Q: What surface of the target does the binder cover?

A: The target is a DUF5615 domain-containing protein from Bacteroidota, possibly just one domain of it. The binder, a nanobody, is modelled over a helical patch and its neighbouring loops. Every structure and outcome here is computed, and none is measured.

Q: The target sequence is: MKILLDENLPKQLKIDFGTDYYVKTVRDMDWLGKKNGELLGLIVFNGFDYFITIDKNLRHQQNLDRIELKIFLLLAVNNRRESLQVLVDKIKNKIKEGNLQKINEIS

The starting nanobody, numbered sequentially rather than by an antibody scheme, is: QVQLQESGGGLVQAGGSLRLSCAASGSVDDIIIMGWYRQAPGKEREFVAAIFSSGSTNYADSVKGRFTISRDNAKNTVYLQMNSLKPEDTAVYYCAVLSHGGELEMYWGQGTQVTVSS

The predicted pose of the binder on its target:
């Protein structure tokens, strides 16, 4: 399973996912500065299954239903690893359950 | 608007080959990515391969070394050469196109059946 982390997330979250997942960041892929629609297209066409972000504006993006991608929107008080790493376990559990929406809010 | 026409599907024995084609028409000048997905019965649609306007390519791990994507820019046509086919490659294959003419839009073909018998 291939996961892309948005640029705002601490890269150390890659460790928290463990070795069962292929995890890259927007920075790893050299996709910094891509507009949101452009980024989503690149994510899909590079074979990523999941995109993880804190950008709440994604709730209002049109055309998401046309994209074969599942998005996790993290709802945390800040962007520090300590605050986000507990949410990683919730993401893993959600994936194992297999009942995902297009956008999955994790808090 | 972009319209997509797939062709090339069919029935083939394991170890055989097929070549899929997808011709794009309409507002084709803004196409930046062309690619293929597939969906087996009872499963979610999965990524197979993509070719970018830059010429770079990307493949799902399950098809690397067996499938080759290519593009004829003059005809706005993408091809998927599928070699060494296996029964697990059986699926409906969908052409997918990403265009960026001010807004990002993704278009899908109607699908073409590929069936690989043992």
């Amino acid at each position: 399973m291939k996961i892309l982390l948005d640029e705002n997330l601490p890269k150390q979250l890659k460790i928290d996912f463990g070795t069962d997942y292929y995890v890259k960041t927007v920075r790893d892929m050299d996709w910094l500065g891509k507009k949101n629609g452009e980024l989503l297209g690149l994510i899909v066409f590079n074979g990523f299954d999941y995109f993880i972000t804190i950008d709440k504006n994604l709730r209002h993006q049109q055309n998401l239903d046309r994209i074969e991608l599942k998005i996790f929107l993290l709802l945390a008080v800040n962007n520090r690893r300590e605050s986000l790493q507990v949410l990683v376990d919730k993401i893993k559990n959600k994936i194992k359950e297999g009942n995902l929406q297009k956008i999955n809010e994790i808090s | 608007q972009v319209q997509l026409q797939e062709s090339g599907g069919g029935l083939v024995q394991a170890g055989g080959s097929l070549r899929l084609s997808c011709a794009a028409s309409g507002s084709v000048d803004d196409i930046i990515i062309m690619g293929w997905y597939r969906q087996a019965p009872g499963k979610e649609r999965e990524f197979v391969a993509a070719i970018f306007s830059s010429g770079s390519t990307n493949y799902a791990d399950s098809v690397k070394g067996r499938f080759t994507i290519s593009r004829d820019n003059a005809k706005n046509t993408v091809y998927l050469q599928m070699n060494s086919l296996k029964p697990e490659d059986t699926a409906v294959y969908y052409c997918a196109v990403l265009s960026h003419g001010g807004e990002l839009e993704m278009y899908w073909g109607q699908g073409t059946q590929v069936t690989v018998s043992s």

Is the CDR3 edit V97W expected to enhance or reduce affinity?

A: The starting design has no reliable placement on the target, so Val97 has no known contacts. The edit is expected to do neither, and placement stays uncertain. The start remains the parent, the best design so far, which changes only when a variant outranks it.

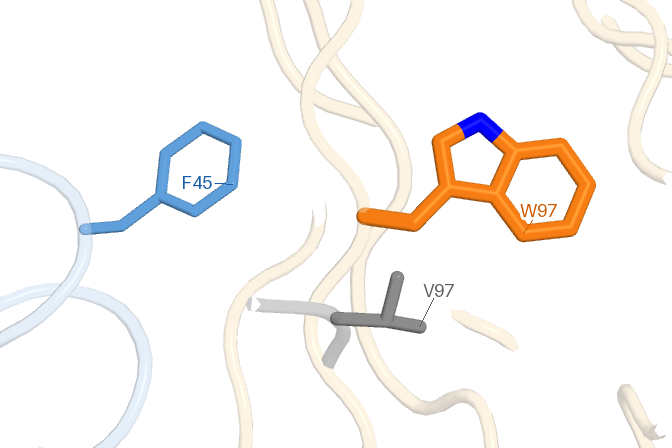
V97W near target Phe45, with the old side chain gray, the new one orange and target residues blue. These views use one predicted model apiece and draw its polar contacts as dashes; the text counts only contacts that most of the models share.

Q: What is the expected effect of G35Y, in CDR1?

A: Gly35's contacts are likewise unknown. The edit is expected to diminish binding. Without a dependable pose, no contact explains why.

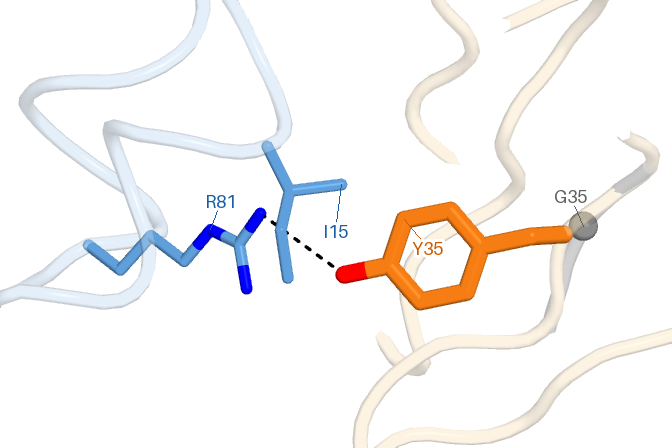
G35Y with target Ile15 and Arg81, the old binder overlaid on the new pose.

Q: How should A96D, in CDR3, rank against the parent?

A: Ala96 has no established partner yet. The variant ranks below the parent in predicted binding and is still not reliably placed. Burying a charge could be costly, but that is conjecture.

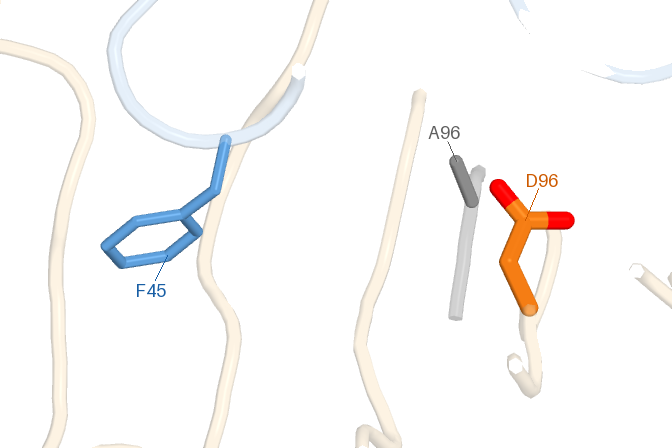
A96D with target Phe45.

Q: Would I33F, in CDR1, raise or lower binding?

A: Ile33's partners cannot yet be assigned. The edit is predicted to lower binding. The pose remains too uncertain to reveal a cause.

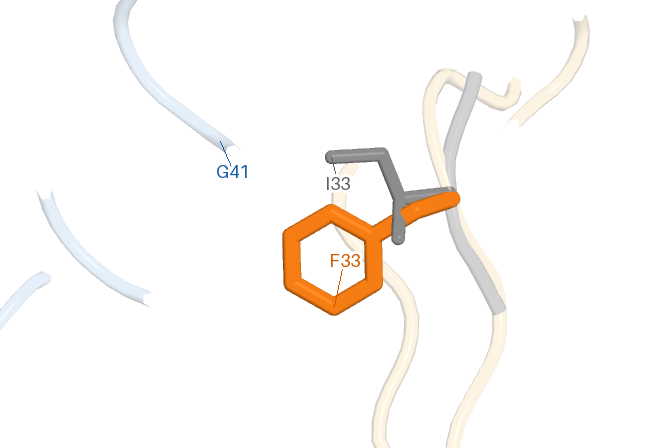
I33F with target Gly41, the old binder overlaid on the new pose.

Q: Does F52L, in CDR2, make the binder less sticky?

A: Phe52 has no trustworthy contacts. The binder is predicted to become stickier, and this design becomes the parent. A credible pose emerges, with Leu52 against target Glu38 and Leu42. A branched aliphatic side chain probably fits there better than a rigid ring.

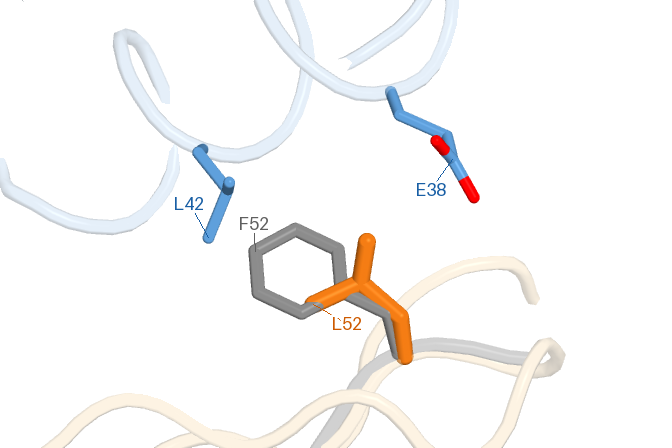
F52L with target Glu38 and Leu42, the old binder overlaid on the new pose.

Q: Are I33W and E105Y together expected to enhance or reduce affinity?

A: Ile33 rests on target Gly41, Leu42 and Phe45, while Glu105 in CDR3 forms a salt bridge with target Arg66. The pair is expected to reduce affinity sharply, and the pose becomes unreliable. Crowding by tryptophan, loss of the charge pair, or both could be responsible.

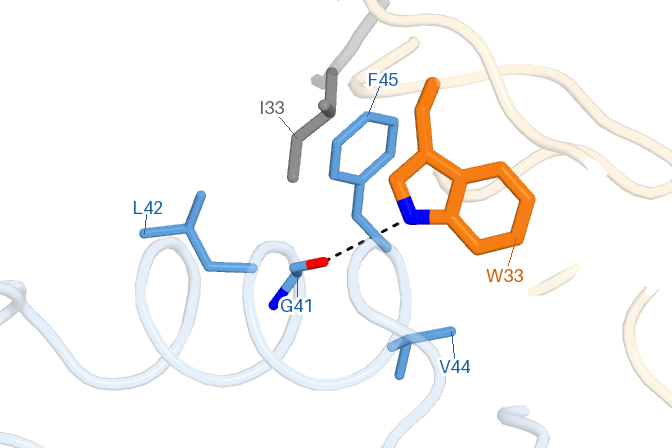
I33W with target Gly41, Leu42, Val44 and Phe45.

Q: What is the expected effect of S56N, in CDR2?

A: Ser56 hydrogen-bonds to target Lys34. The edit is expected to diminish binding greatly, leaving no dependable pose. Asparagine is also polar, but its larger amide may not fit where the short hydroxyl does.

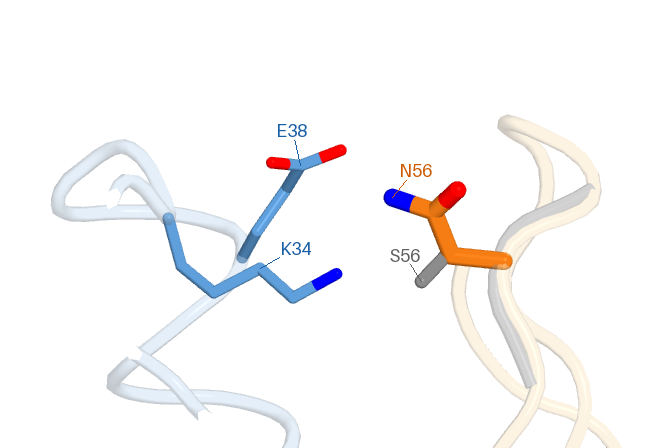
S56N with target Lys34 and Glu38, the variant overlaid on the earlier pose.

Q: How should I33L with M106W rank?

A: Ile33 lies against target Gly41, Leu42 and Phe45, and Met106 in CDR3 meets that same Phe45. Predicted binding falls far below the parent's, and placement becomes uncertain. Both replacements are hydrophobic, so shape probably matters, though neither can be blamed alone.

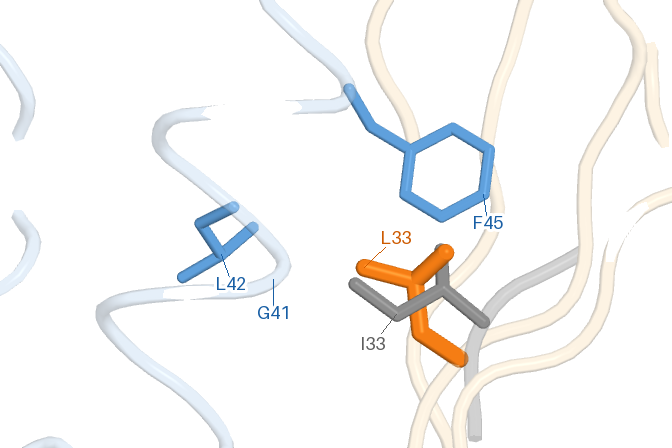
I33L with target Gly41, Leu42 and Phe45.

Q: Would A96T raise or lower binding?

A: In this parent, Ala96 sits against target Phe45. The edit is predicted to lower binding, although Thr96 keeps that contact. As with aspartate earlier, a larger, more polar group seems to suit this spot less than a methyl.

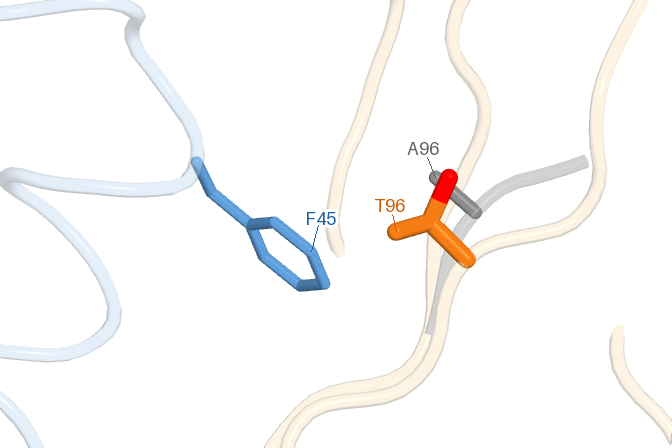
A96T with target Phe45.

Q: Does L104M, in CDR3, make the binder less sticky?

A: Leu104 contacts target Leu40 and Ile67, and its backbone hydrogen-bonds to that of target Asn63. The binder is predicted to become stickier, so the edit is kept. Met104 preserves those contacts and adds target Gly41, Val44 and Leu64. Its longer, flexible chain probably fills the hydrophobic space between helix and loop more fully.

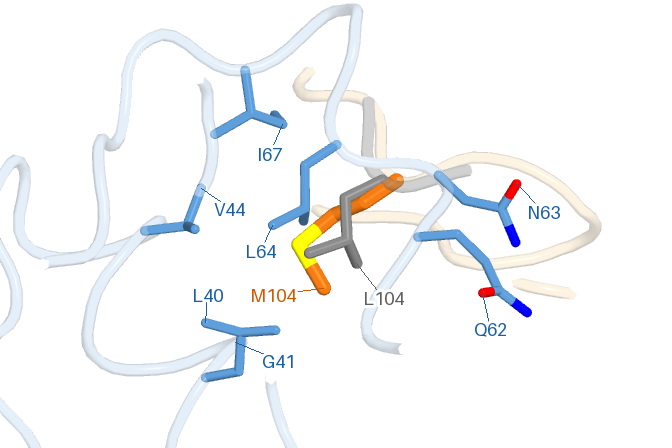
L104M with target Leu40, Gly41, Val44, Leu64 and Ile67.

Q: Are L52G and M106F together expected to enhance or reduce affinity?

A: Leu52 covers target Glu38 and Leu42, and Met106 touches target Phe45. The pair is expected to reduce affinity heavily, with no trustworthy pose. Glycine removes a packing side chain and phenylalanine may crowd the target's ring, but their effects cannot be separated.

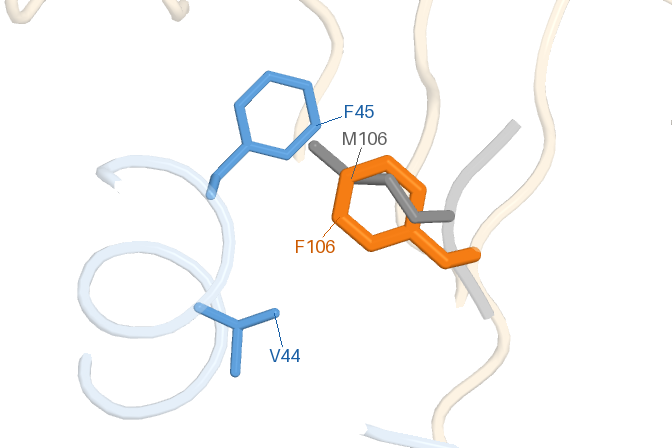
M106F with target Val44 and Phe45.

Q: What is the expected effect of E103N, in CDR3?

A: Glu103 contacts target Asn63 and salt-bridges to target Arg66, but lies near the negative target Asp65. Essentially no effect is expected, so the parent stays. Asn103 still touches Asn63 and Arg66, and losing both attraction and repulsion may balance out. Elsewhere, binder His100 gains a hydrogen bond to Asn63, binder Asn58 loses one to target Asn46, and Met104 leaves target Leu64.

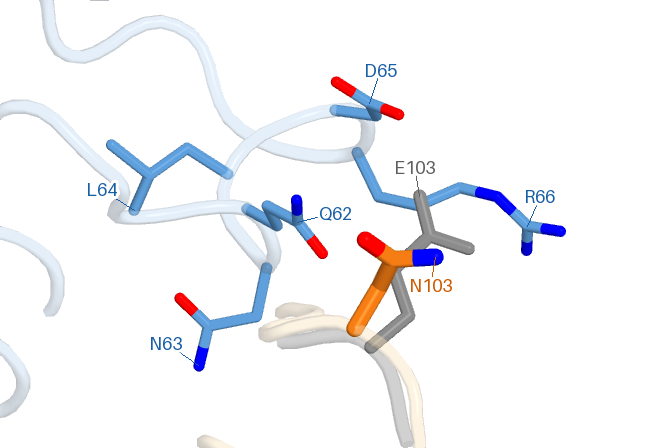
E103N with target Asn63, Asp65 and Arg66.

Q: How should G35D with V97Q rank?

A: Gly35 and Val97 each just graze target Phe45. The variant ranks far below the parent in predicted binding and cannot be placed reliably. Polar groups may be unwelcome beside that ring, or may disturb the nanobody's own packing.

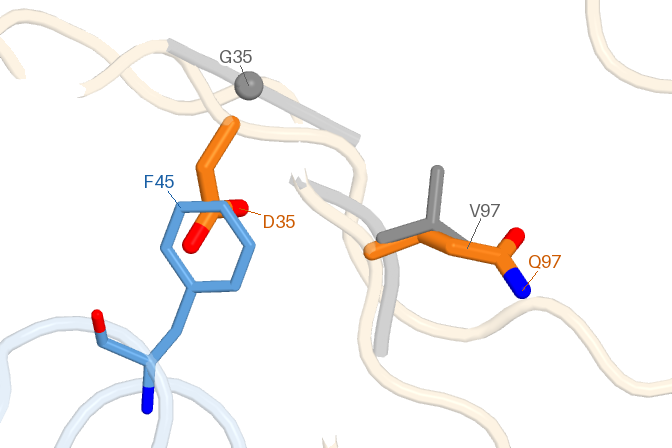
G35D and V97Q with target Phe45, the variant overlaid on the earlier pose.

Q: Would L52Y with L98K raise or lower binding?

A: Leu52 meets target Glu38 and Leu42, while Leu98 in CDR3 lies on target Gly41 and Val44. The pair is predicted to lower binding steeply, and the pose becomes doubtful. Returning a ring to position 52 or putting a charge on a nonpolar patch could each explain it.

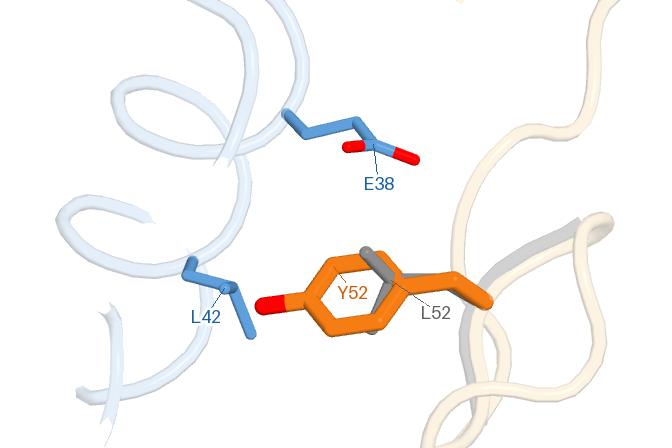
L52Y with target Glu38 and Leu42, the variant overlaid on the earlier pose.

Q: Does N58D, in CDR2, make the binder less sticky?

A: Asn58 hydrogen-bonds to target Asn46. The binder is predicted to become stickier, and the edit carries forward. Asp58 gives up that bond and only brushes target Met29, Trp31, Leu42 and Asn46, so the contacts do not explain the gain.

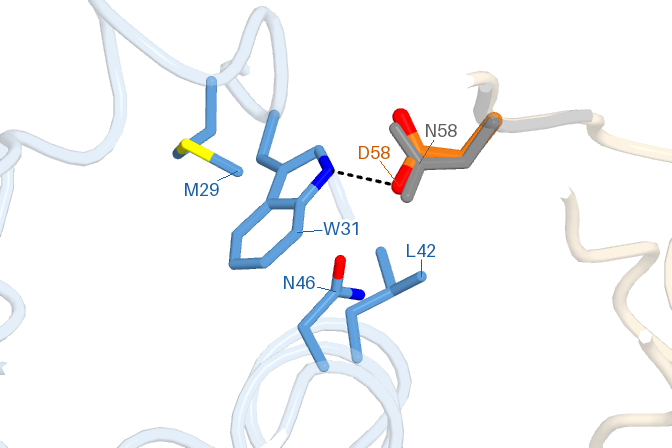
N58D with target Met29, Trp31, Leu42 and Asn46.

Q: Are G35P and V97I together expected to enhance or reduce affinity?

A: Gly35 and Val97 both lie at the edge of contact with target Phe45. A large reduction is expected, and placement is again uncertain. Proline may distort the backbone, though isoleucine's extra bulk could contribute.

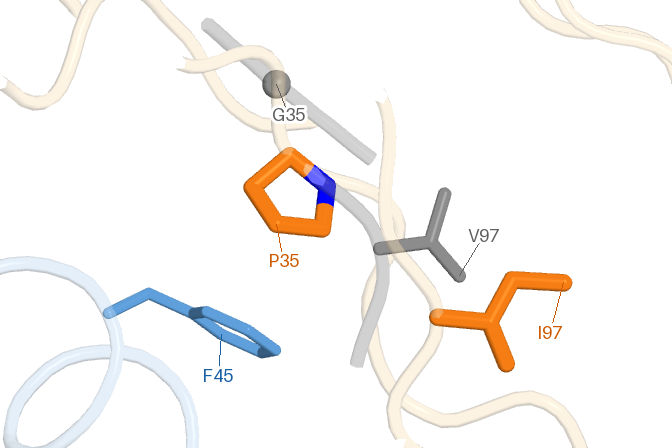
G35P and V97I with target Phe45.

Q: What is the expected effect of H100N with E103Q, both in CDR3?

A: His100 skims target Asn63. Glu103 contacts target Asn63 and Arg66, and hydrogen-bonds to the backbone of target Asp65 despite their like charges. The pair is expected to enhance binding, and both edits are kept.

Asn100 still only skims Asn63. Gln103 hydrogen-bonds to the backbones of target Gln62 and Asp65 and lies against Asn63, Asp65 and Arg66, while binder Glu105 loses some packing against Arg66. Glutamine may relieve repulsion while keeping a reach that asparagine lacks, but neither edit is tested alone.

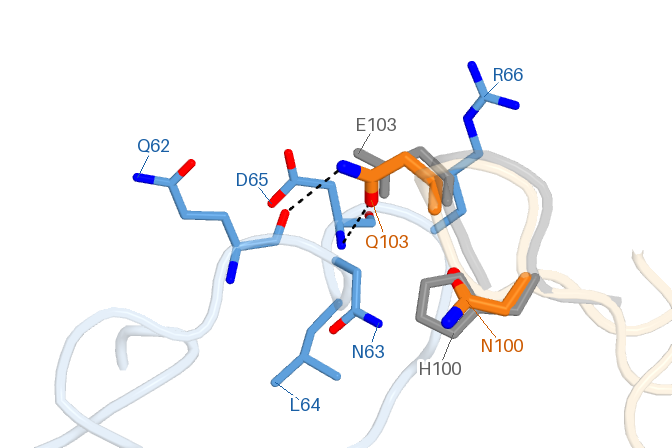
E103Q and H100N with target Gln62, Asn63, Asp65 and Arg66.

Q: How should I32F, in CDR1, rank?

A: Ile32 makes only faint contact with target Gly41. Predicted binding is about level with the parent's, so the edit is dropped. Phe32 spreads over target Gly37, Glu38 and Gly41, binder Asp58 settles against target Trp31, and Asn100 hydrogen-bonds to target Asn63. The added contacts bring no evident benefit.

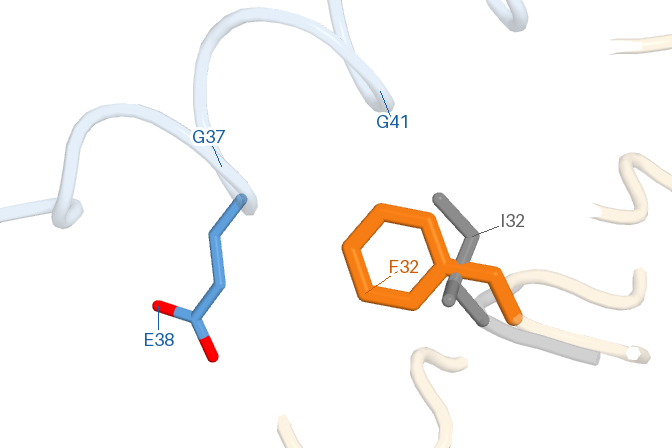
I32F with target Gly37, Glu38 and Gly41.

Q: Which design is best overall?

A: The one carrying F52L, N58D, H100N, E103Q and L104M. It ranks far above the start in predicted binding, with a confidently modelled interface.

Its sequence is: QVQLQESGGGLVQAGGSLRLSCAASGSVDDIIIMGWYRQAPGKEREFVAAILSSGSTDYADSVKGRFTISRDNAKNTVYLQMNSLKPEDTAVYYCAVLSNGGQMEMYWGQGTQVTVSS

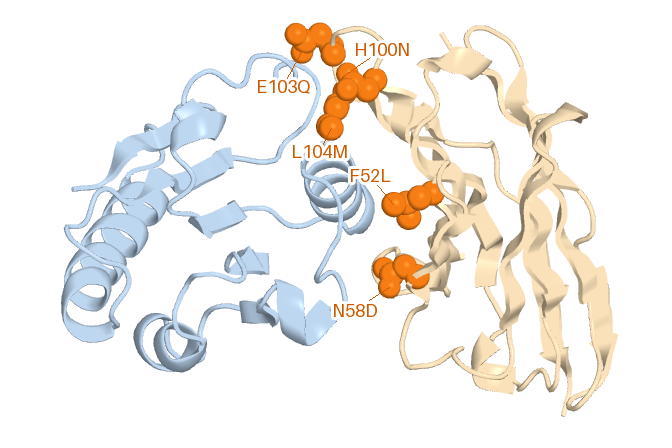
The final complex, with the target pale blue, the binder pale orange and side chains that differ from the start as orange spheres.

Q: What does this target want from a binder?

A: The predictions favor a close hydrophobic fit around target Phe45, supplied by binder Ile33, Tyr37, Phe47, Ala50, Ala96 and Met106. Aliphatic side chains cover the rest of that helical face: Leu52 on target Glu38 and Leu42, Leu98 on target Gly41 and Val44, and flexible Met104 on target Leu40 and Ile67.

Around this core, they favor well-sized polar groups. Binder Ser54, Ser56 and Asp58 hydrogen-bond to target Glu38, Lys34 and Trp31, respectively. Neutral Gln103 bonds to the target's loop backbone, and Glu105 pairs with target Arg66.

They argue against rings at binder positions 33 and 52, larger polar residues at 56 and 96, and replacing Gly35. Aromatics at 106 and lysine at 98 also look unfavorable, though that evidence comes only from paired edits.